Reshaping a minibinder against 3-hydroxyanthranilate 3,4-dioxygenase

Target sequence: MRELKPFNFREWIDQHRHLLKPPVCNKQVFEDTEFIIMVVGGPNRRKDYHYDEGEEFFYQIEGDMVLKIMEDGKPKDIRIREGDIFLLPPRIPHSPQRFADTVGLVIERKRRPSEKDGLLWYCDNCSNLLYEEYFQLENIEKDLPPVFERFYSSKENRTCKKCGTVMEVP

Starting binder sequence: SLEELVEKAYEELKKDVESREGEYQEAYKKWLKSKKSDLRALKTPEEVMELAKVIKATLDAWYEALN

Folding the sequences together gives this model.
């Protein structure tokens, strides 16, 4: 059972700043909880979009971020400036773009058994869908690596069927 | 030799995984260990380096997906 004692969030962030940079880049504030509360740094280089069936809450504590989303097949960039909050509705593919020396708060909900997570990739040139895969996220150790591996290992999956552009393995 | 390239590529990935402190470090180690035979099955240096890139990209993406 967790100790019923508040702690200073800024002091906690300061103590964990070394984890808010590569190779780590994030730290979960509380473990094994209904609210998944993470402090996230940067920079990142991710190309994948994530899909989940819950809302995601964003708050930029230090510096800015850009949340790329895909809405009705159209890419859109949502700038979340220092001090801004943003609530992403369910089932919108999104890809956080994070910069060096920034600090964000992200809150998600624990998944229900019937819910699916998704990973998606879109062409850098024309935004056509390259690949999408949905799965029940029960075990990060088992569920995530095969999806990334299937995408990156297949030049066919990385090749845009509309314009022919190939997404390179980074 | 091809065997030496495989071992070097694997050791570089292993060092990378060992530098990734955090709650999922043991999962990364276990997953990487499962890829060693895949690397050893390859027949050309180009194939080895391409799979090593895929493994690295997978580790990076897996790590960042927790954001």
């Amino acid at each position: 059972m967790r100790e019923l004692k508040p702690f200073n969030f800024r002091e906690w962030i300061d103590q964990h700043r070394h984890l808010l940079k590569p190779p780590v880049c994030n730290k979960q504030v509380f473990e094994d909880t209904e609210f998944i509360i993470m402090v996230v740094g940067g920079p990142n280089r991710r190309k994948d979009y994530h899909y989940d069936e819950g809302e995601e809450f964003f708050y930029q504590i230090e510096g800015d971020m850009v949340l790329k989303i895909m809405e009705d097949g159209k890419p859109k960039d949502i700038r979340i400036r220092e001090g801004d909050i943003f609530l992403l509705p369910p089932r919108i593919p999104h890809s956080p773009q994070r910069f060096a020396d920034t600090v964000g708060l992200v809150i998600e909900r624990k998944r229900r058994p019937s819910e699916k997570d998704g990973l998606l990739w879109y062409c850098d040139n024309c935004s056509n869908l390259l690949y999408e895969e949905y799965f029940q996220l029960e075990n990060i150790e088992k569920d995530l690596p095969p999806v990334f591996e299937r995408f990156y290992s297949s030049k066919e999956n990385r090749t845009c069927k509309k314009c022919g552009t190939v997404m390179e393995v980074p | 030799s091809l065997e030496e390239l495989v071992e070097k590529a694997y050791e570089e990935l292993k060092k990378d995984v060992e530098s990734r402190e955090g709650e999922y470090q043991e999962a990364y180690k276990k997953w990487l260990k499962s890829k060693k035979s895949d690397l050893r099955a390859l027949k050309t240096p180009e194939e080895v380096m391409e799979l090593a890139k895929v493994i690295k990209a997978t580790l990076d993406a897996w790590y960042e997906a927790l954001n």

All structures and binding outcomes here are computed predictions, not measurements.

Our first baseline is the starting binder. Its R20 touches target P23, its V54 meets target Y152, S153 and V169, and its A61 rests on target F148. Is a mutant with R to A at position 20, V to A at 54 and A to Y at 61 predicted to strengthen or weaken binding?

Result: Predicted to weaken it, so the baseline stays. Binder Y61 reaches target R45, R46, Y152 and P170 as well, but A54 loses target V169 and Y24 loses target I140. The large ring may disturb the surrounding fit.

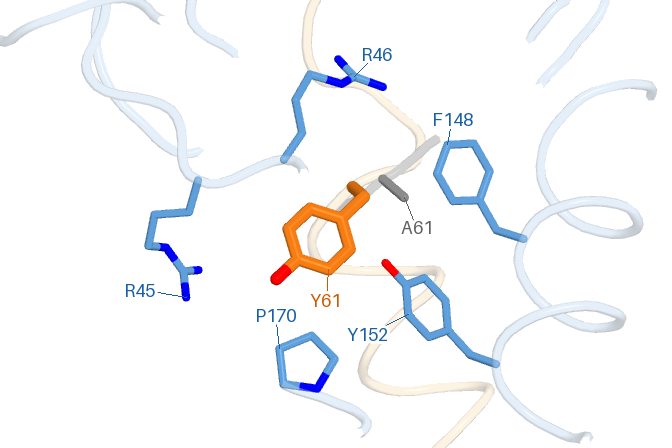
A to Y at binder position 61 beside target R45, R46, F148, Y152 and P170, with the old side chain gray, the new orange and the target blue. Here and below, any dashes link polar atoms that lie close in one sampled model; the text counts only contacts that most of the models share.

Binder T58 lies against target P145 and F148, while N67 hydrogen-bonds to target N26 and touches V40. Should T to V at position 58 and N to Q at 67 go into affinity maturation?

Result: Yes; predicted binding improves, and this mutant becomes the baseline. Binder V58 keeps both partners and adds target E149, while Q67 hydrogen-bonds to target N44. Replacing a hydroxyl with a methyl plausibly suits the nonpolar patch, though either substitution could be responsible.

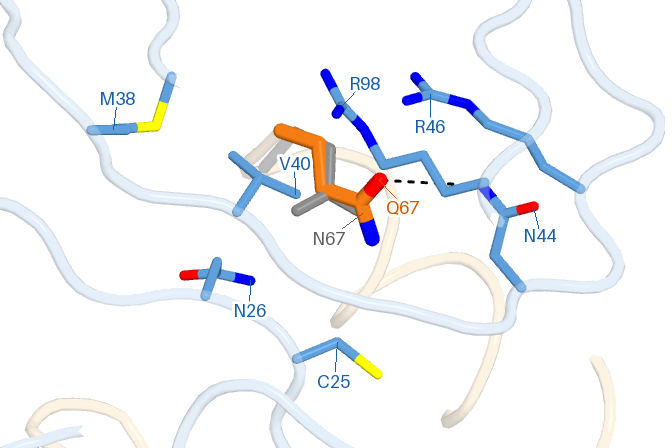
N to Q at position 67, with target N26, V40, N44 and R46.

Binder V54 and A61 retain their original partners, and Y63 now grazes target P23 and V24. True or false: with V to R at position 54, A to V at 61 and Y to E at 63, predicted binding falls below the baseline.

Result: True, so we discard them. Binder R54 gives up its packing and sits near target R158, where like charges probably repel. Binder V61 gains target Y152 as A57 loses it.

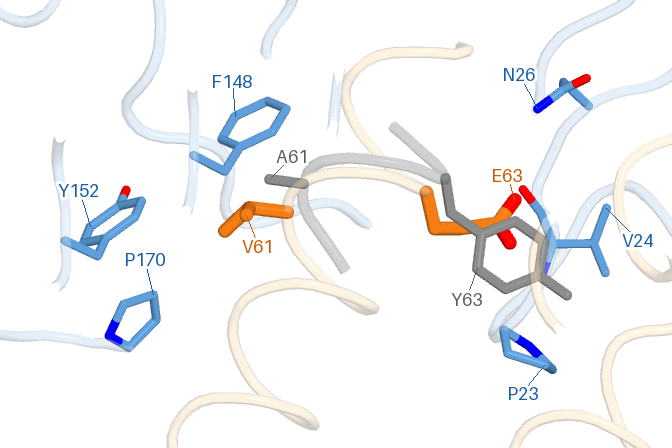
Y to E at position 63 and A to V at 61, with target P23, V24, F148 and Y152.

Binder D16 has no steady partner, V54 sits by target Y152, and W62 hydrogen-bonds to the target I140 backbone while touching E141, L144 and P145. Is combining D to Y at position 16, V to F at 54 and W to I at 62 harmful or helpful?

Result: Harmful, the prediction says. Binder F54 keeps valine's partners, but I62 has no ring NH to donate the hydrogen bond, and V58 loses target P145 and F148. Removing tryptophan may loosen this patch.

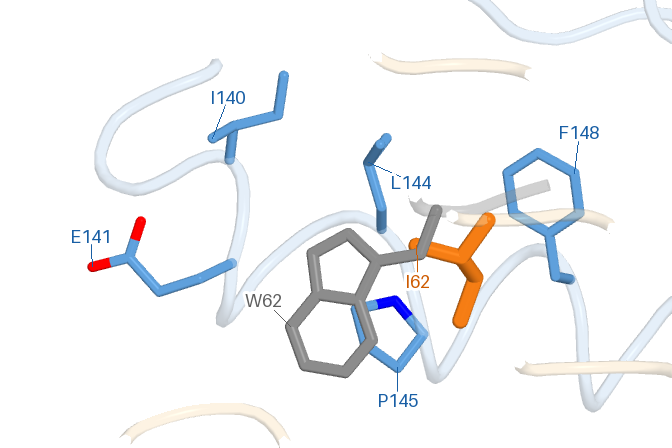
W to I at position 62, with target I140, E141, L144, P145 and F148.

Binder R20 touches target P23, A57 lies against target Y152 and P170, and A65 meets target F148. If we introduce R to Y at position 20, A to S at 57 and A to V at 65, should we expect improvement?

Result: No, expect a steep decline. All three keep their partners and V65 adds target L144, so the contacts do not explain the loss.

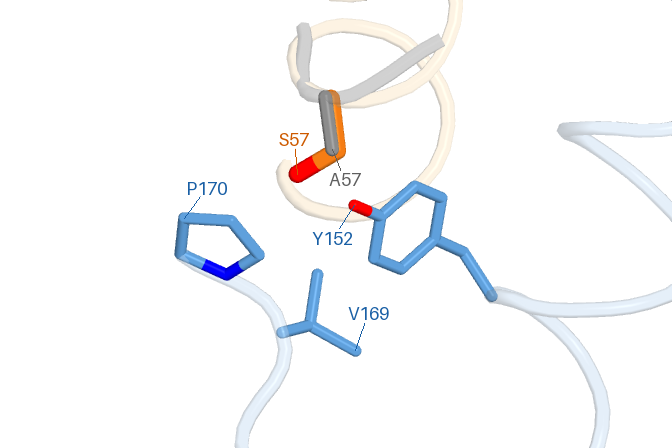
A to S at position 57, with target Y152, V169 and P170.

Binder S19 brushes target P23, A27 touches target E141, and Q67 hydrogen-bonds to target N44. Are S to H at position 19, A to V at 27 and Q to E at 67 predicted to strengthen or weaken binding?

Result: Neither; predicted binding stays about the same, and we keep the baseline. Binder E67 forms salt bridges with target R46 and R98 but gives up the N44 bond. The cost of shedding water from these charges may offset their attraction.

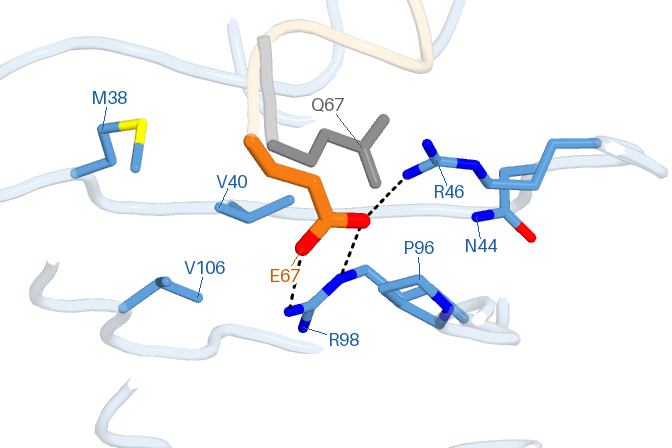
Q to E at position 67, with target N44, R46, P96 and R98.

Binder E21 skims target V24, and E50 skims target R158 and V169. Binder E64 touches target N44 and R46 and hydrogen-bonds to the R45 and R46 backbone. Should E to G at position 21, E to F at 50 and E to R at 64 go forward?

Result: Yes; they boost predicted binding and give us a new baseline. Binder G21 has no steady contact, F50 settles on target V169, and R64 still touches target N44 and R46, bonding to N44 through its own backbone. A ring probably suits valine better than a carboxylate does, but its contribution is not isolated.

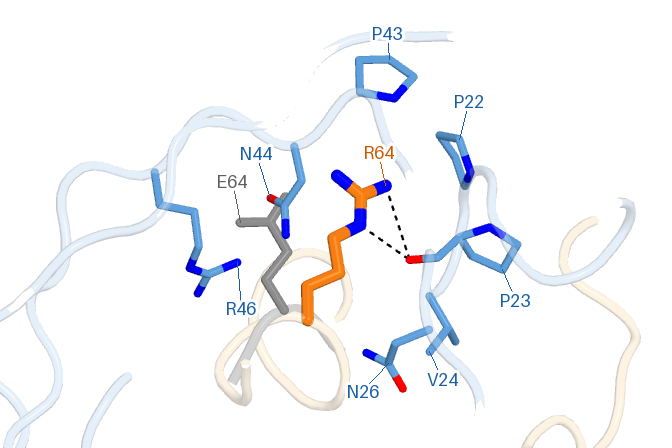
E to R at position 64, with target P43, N44 and R46.

Binder R20 now only grazes target P23, E23 has no steady partner, and L66 rests on target I140. True or false: with R to E at position 20, E to K at 23 and L to I at 66, the binder is predicted to bind less well.

Result: True. Binder E20 touches target V24, K23 forms a salt bridge with target E31, and I66 keeps target I140. These contacts leave the decline unexplained.

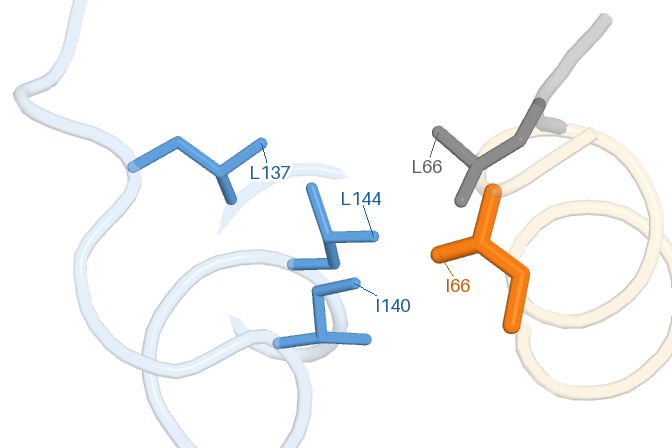
L to I at position 66, with target L137, I140 and L144.

Binder R20 lies near target P23, V58 touches target P145, F148 and E149, and W62 bonds to the target I140 backbone. Is a mutant with R to K at position 20, V to F at 58 and W to F at 62 harmful or helpful?

Result: Very harmful, by prediction. The model cannot place this binder reliably, so its contacts are unknown. A ring at 58 may crowd the target, and phenylalanine at 62 cannot supply tryptophan's hydrogen bond.

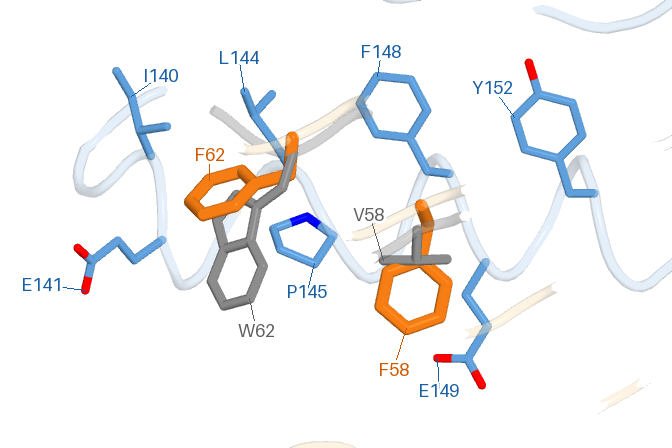
W to F at position 62 and V to F at 58, with target I140, P145, F148 and E149.

Binder E23 and K29 lack steady partners, and Y63 brushes target V24. With E to Q at position 23, K to F at 29 and Y to K at 63, should we expect improvement?

Result: Yes, improvement is expected, and this becomes the baseline. Binder Q23 skims target N26, K63 skims target P23, and F29 has no steady contact. The benefit may be indirect, since the unchanged Q67 gains hydrogen bonds to target N44 and the P23 backbone.

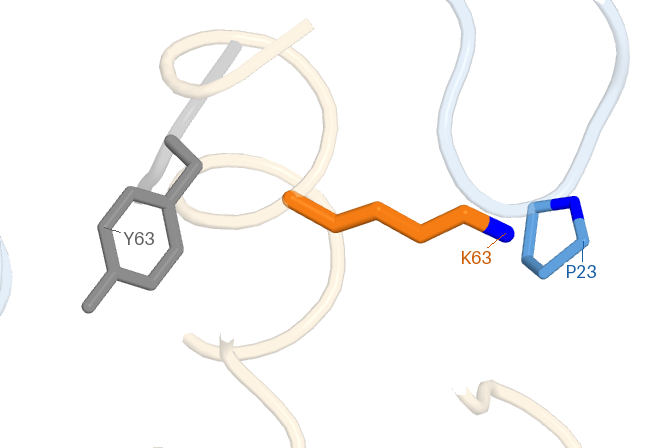
Y to K at position 63 near target P23, with the old binder laid onto the new pose.

Binder Y24 covers target I140 and E141, K35 pairs with target E149, and V54 meets target Y152, S153 and V169. Are Y to W at position 24, K to R at 35 and V to A at 54 predicted to strengthen or weaken binding?

Result: Predicted to weaken it greatly. Binder W24 and R35 preserve their contacts, but A54 hardly reaches its partners and W62 loses its bond to target I140. Alanine probably leaves the site at 54 underfilled.

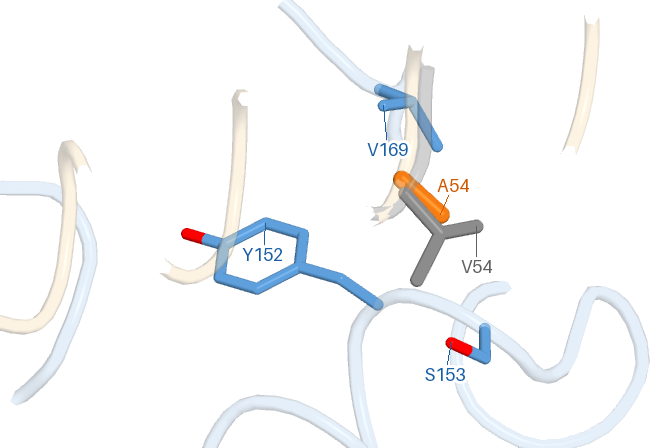
V to A at position 54, with target Y152, S153 and V169.

Binder Y24 touches target I140 and E141, while A61 and A65 both meet target F148. Should Y to W at position 24, A to I at 61 and A to S at 65 enter affinity maturation?

Result: No; predicted binding suffers badly. The binder shifts, taking W24 to target V24 and S65 to target N26, while I61 takes over target Y152 from A57. The helix may need small side chains to sit close against target F148.

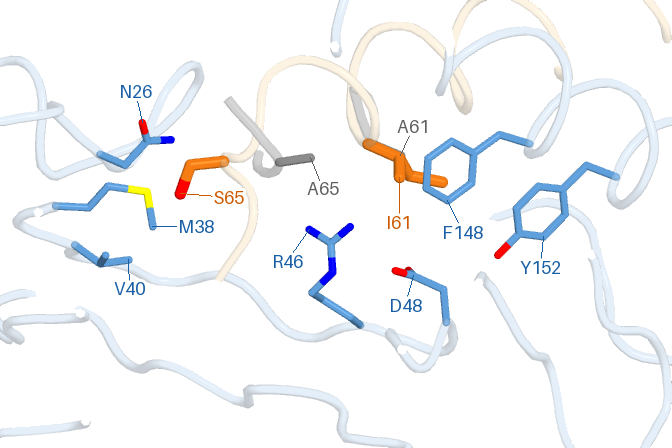
A to S at position 65 and A to I at 61 near target N26, F148 and Y152, with the old binder laid onto the new pose.

Again take binder Y24, on target I140 and E141, and A65, on target F148. True or false: Y to P at position 24 with A to D at 65 lowers predicted binding.

Result: True, by a wide margin, and no reliable pose emerges. Proline removes the aromatic ring and restricts the loop, while aspartate would put a charge against a nonpolar surface. Either could be costly.

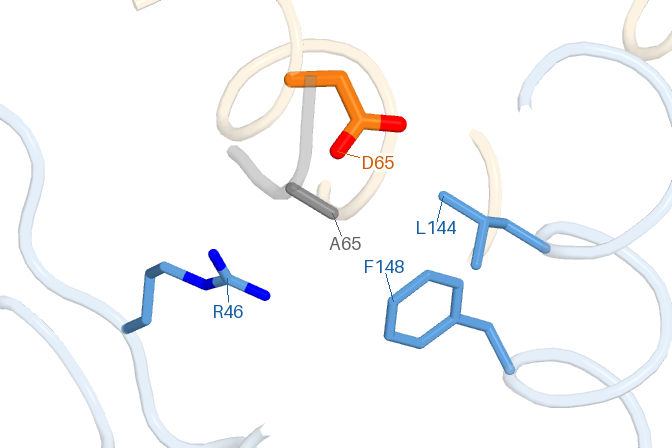
A to D at position 65 near target R46, L144 and F148, with the mutant laid onto the earlier pose.

Binder A61 and W62 share target F148, and W62 also bonds to the I140 backbone and touches E141, L144 and P145. Is A to I at position 61 with W to Y at 62 harmful or helpful?

Result: Strongly harmful in the model. The binder moves, and Y62 bonds to the target E141 backbone instead, losing L144 and F148. Binder I61 again takes target Y152 from A57. Tryptophan's combination of breadth and a well-placed donor seems hard to replace.

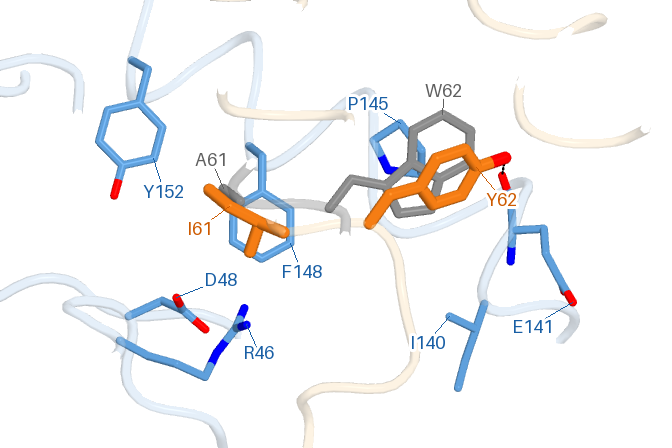
W to Y at position 62 and A to I at 61, with target I140, E141, P145, F148 and Y152.

Binder A27 touches target E141, A57 meets target Y152 and P170, and L66 rests on target I140 while its backbone bonds to N26. With A to F at position 27, A to G at 57 and L to A at 66, should we expect improvement?

Result: No, expect a large decline. Binder F27 moves to target K142, G57 and A66 keep only faint contacts, and W62 loses its hydrogen bond. Trimming two side chains probably leaves gaps.

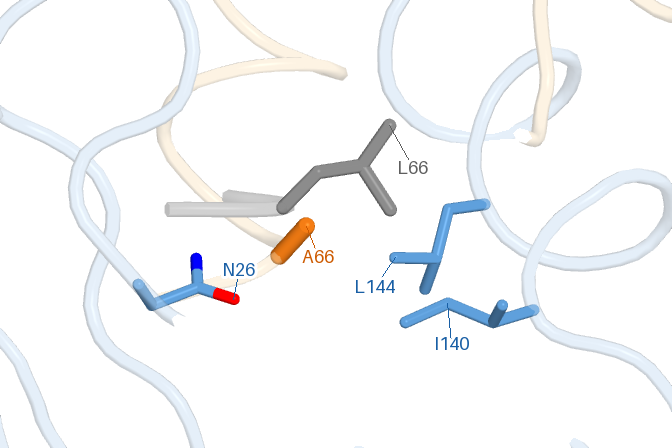
L to A at position 66, with target N26, I140 and L144.

Binder A27 meets target E141, K53 lies on target V169, and L66 contacts target N26 and I140. Are A to F at position 27, K to H at 53 and L to I at 66 predicted to strengthen or weaken binding?

Result: Predicted to weaken it sharply. Binder H53 bonds to the target V169 and P170 backbone, but the pose changes, and W62 loses target L144 and F148. Added bulk at 27 or altered branching at 66 may push the binder out of place.

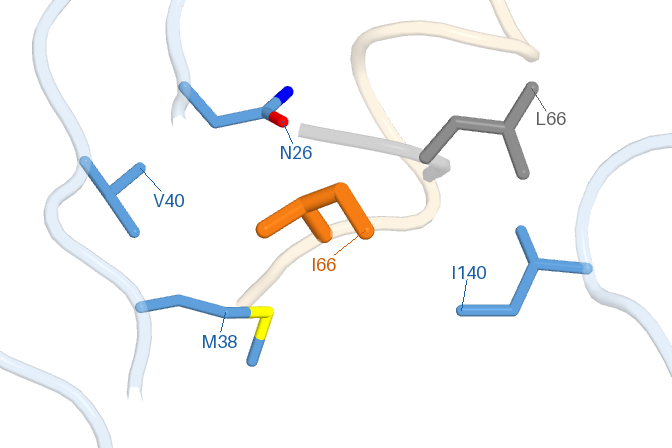
L to I at position 66 near target N26, M38, V40 and I140, with the old binder laid onto the new pose.

Binder Q23 brushes target N26, K53 touches target V169, and A57 meets target Y152 and P170. Should Q to R at position 23, K to R at 53 and A to G at 57 go forward?

Result: No; they undermine predicted binding. Binder R23 and R53 gain hydrogen bonds to target N26 and V169 respectively, but G57 loses target Y152 and F50 loses target V169. The lost packing, and glycine's weak preference for helices, may outweigh the new bonds.

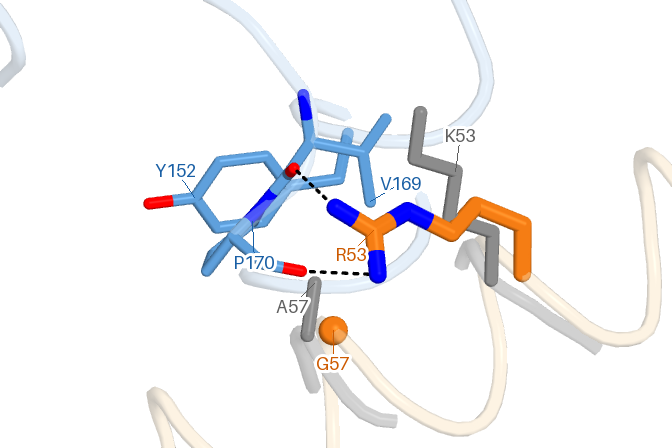
K to R at position 53 and A to G at 57, with target Y152, V169 and P170.

Binder F50 rests on target V169 and A65 on target F148. True or false: with F to L at position 50 and A to R at 65, predicted binding drops below the baseline.

Result: True, far below. Binder L50 scarcely reaches target V169, R65 moves to target I140, and in the shifted pose W62 loses its hydrogen bond and target F148. Valine, serine, aspartate and arginine at 65 all appear in much poorer mutants, suggesting a tight space suited to alanine.

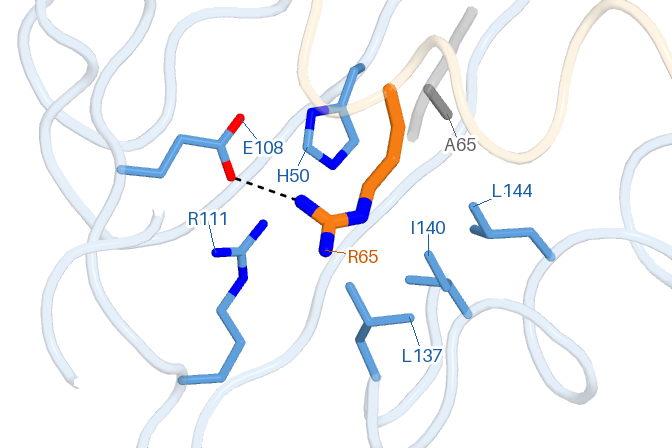
A to R at position 65 near target L137, I140 and L144, with the old binder laid onto the new pose.

The best design is therefore the last baseline, predicted to bind far better than the start, with a confidently modelled interface. It carries E to G at position 21, E to Q at 23, K to F at 29, E to F at 50, T to V at 58, Y to K at 63, E to R at 64 and N to Q at 67.

Final binder sequence: SLEELVEKAYEELKKDVESRGGQYQEAYFKWLKSKKSDLRALKTPEEVMFLAKVIKAVLDAWKRALQ

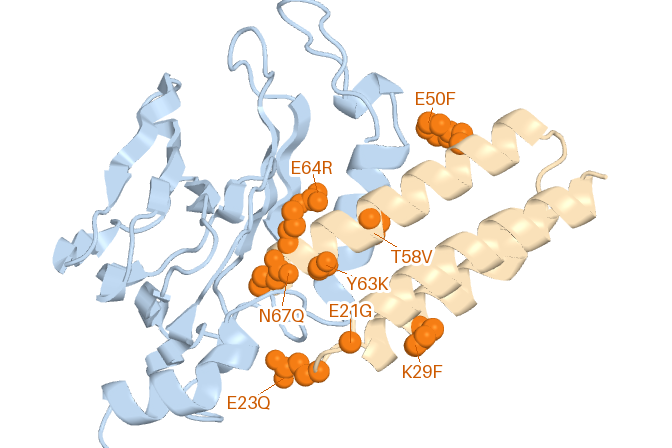
The final complex, with the target pale blue, the binder pale orange and the changed side chains as orange spheres.

What does this target want? Although substitutions were always tested in groups, the predictions favor close, largely nonpolar packing by the binder's third helix. Tryptophan at 62 spans target E141, L144, P145 and F148 and bonds to the I140 backbone. Valines at 54 and 58 fit beside target Y152 and F148, alanines at 57, 61 and 65 allow a close approach, leucine at 66 covers target I140, and phenylalanine at 50 covers target V169.

Around this core, the favored design keeps binder Y24 on target I140 and E141, W31 on target P145 and K35 paired with target E149, with R64 and Q67 bonding to target N44. The predictions argue against replacing W62, changing those three alanines, resizing V54, or putting a positive charge near target R158. Extra hydrogen bonds and salt bridges at the edge do not appear to make up for a disturbed core.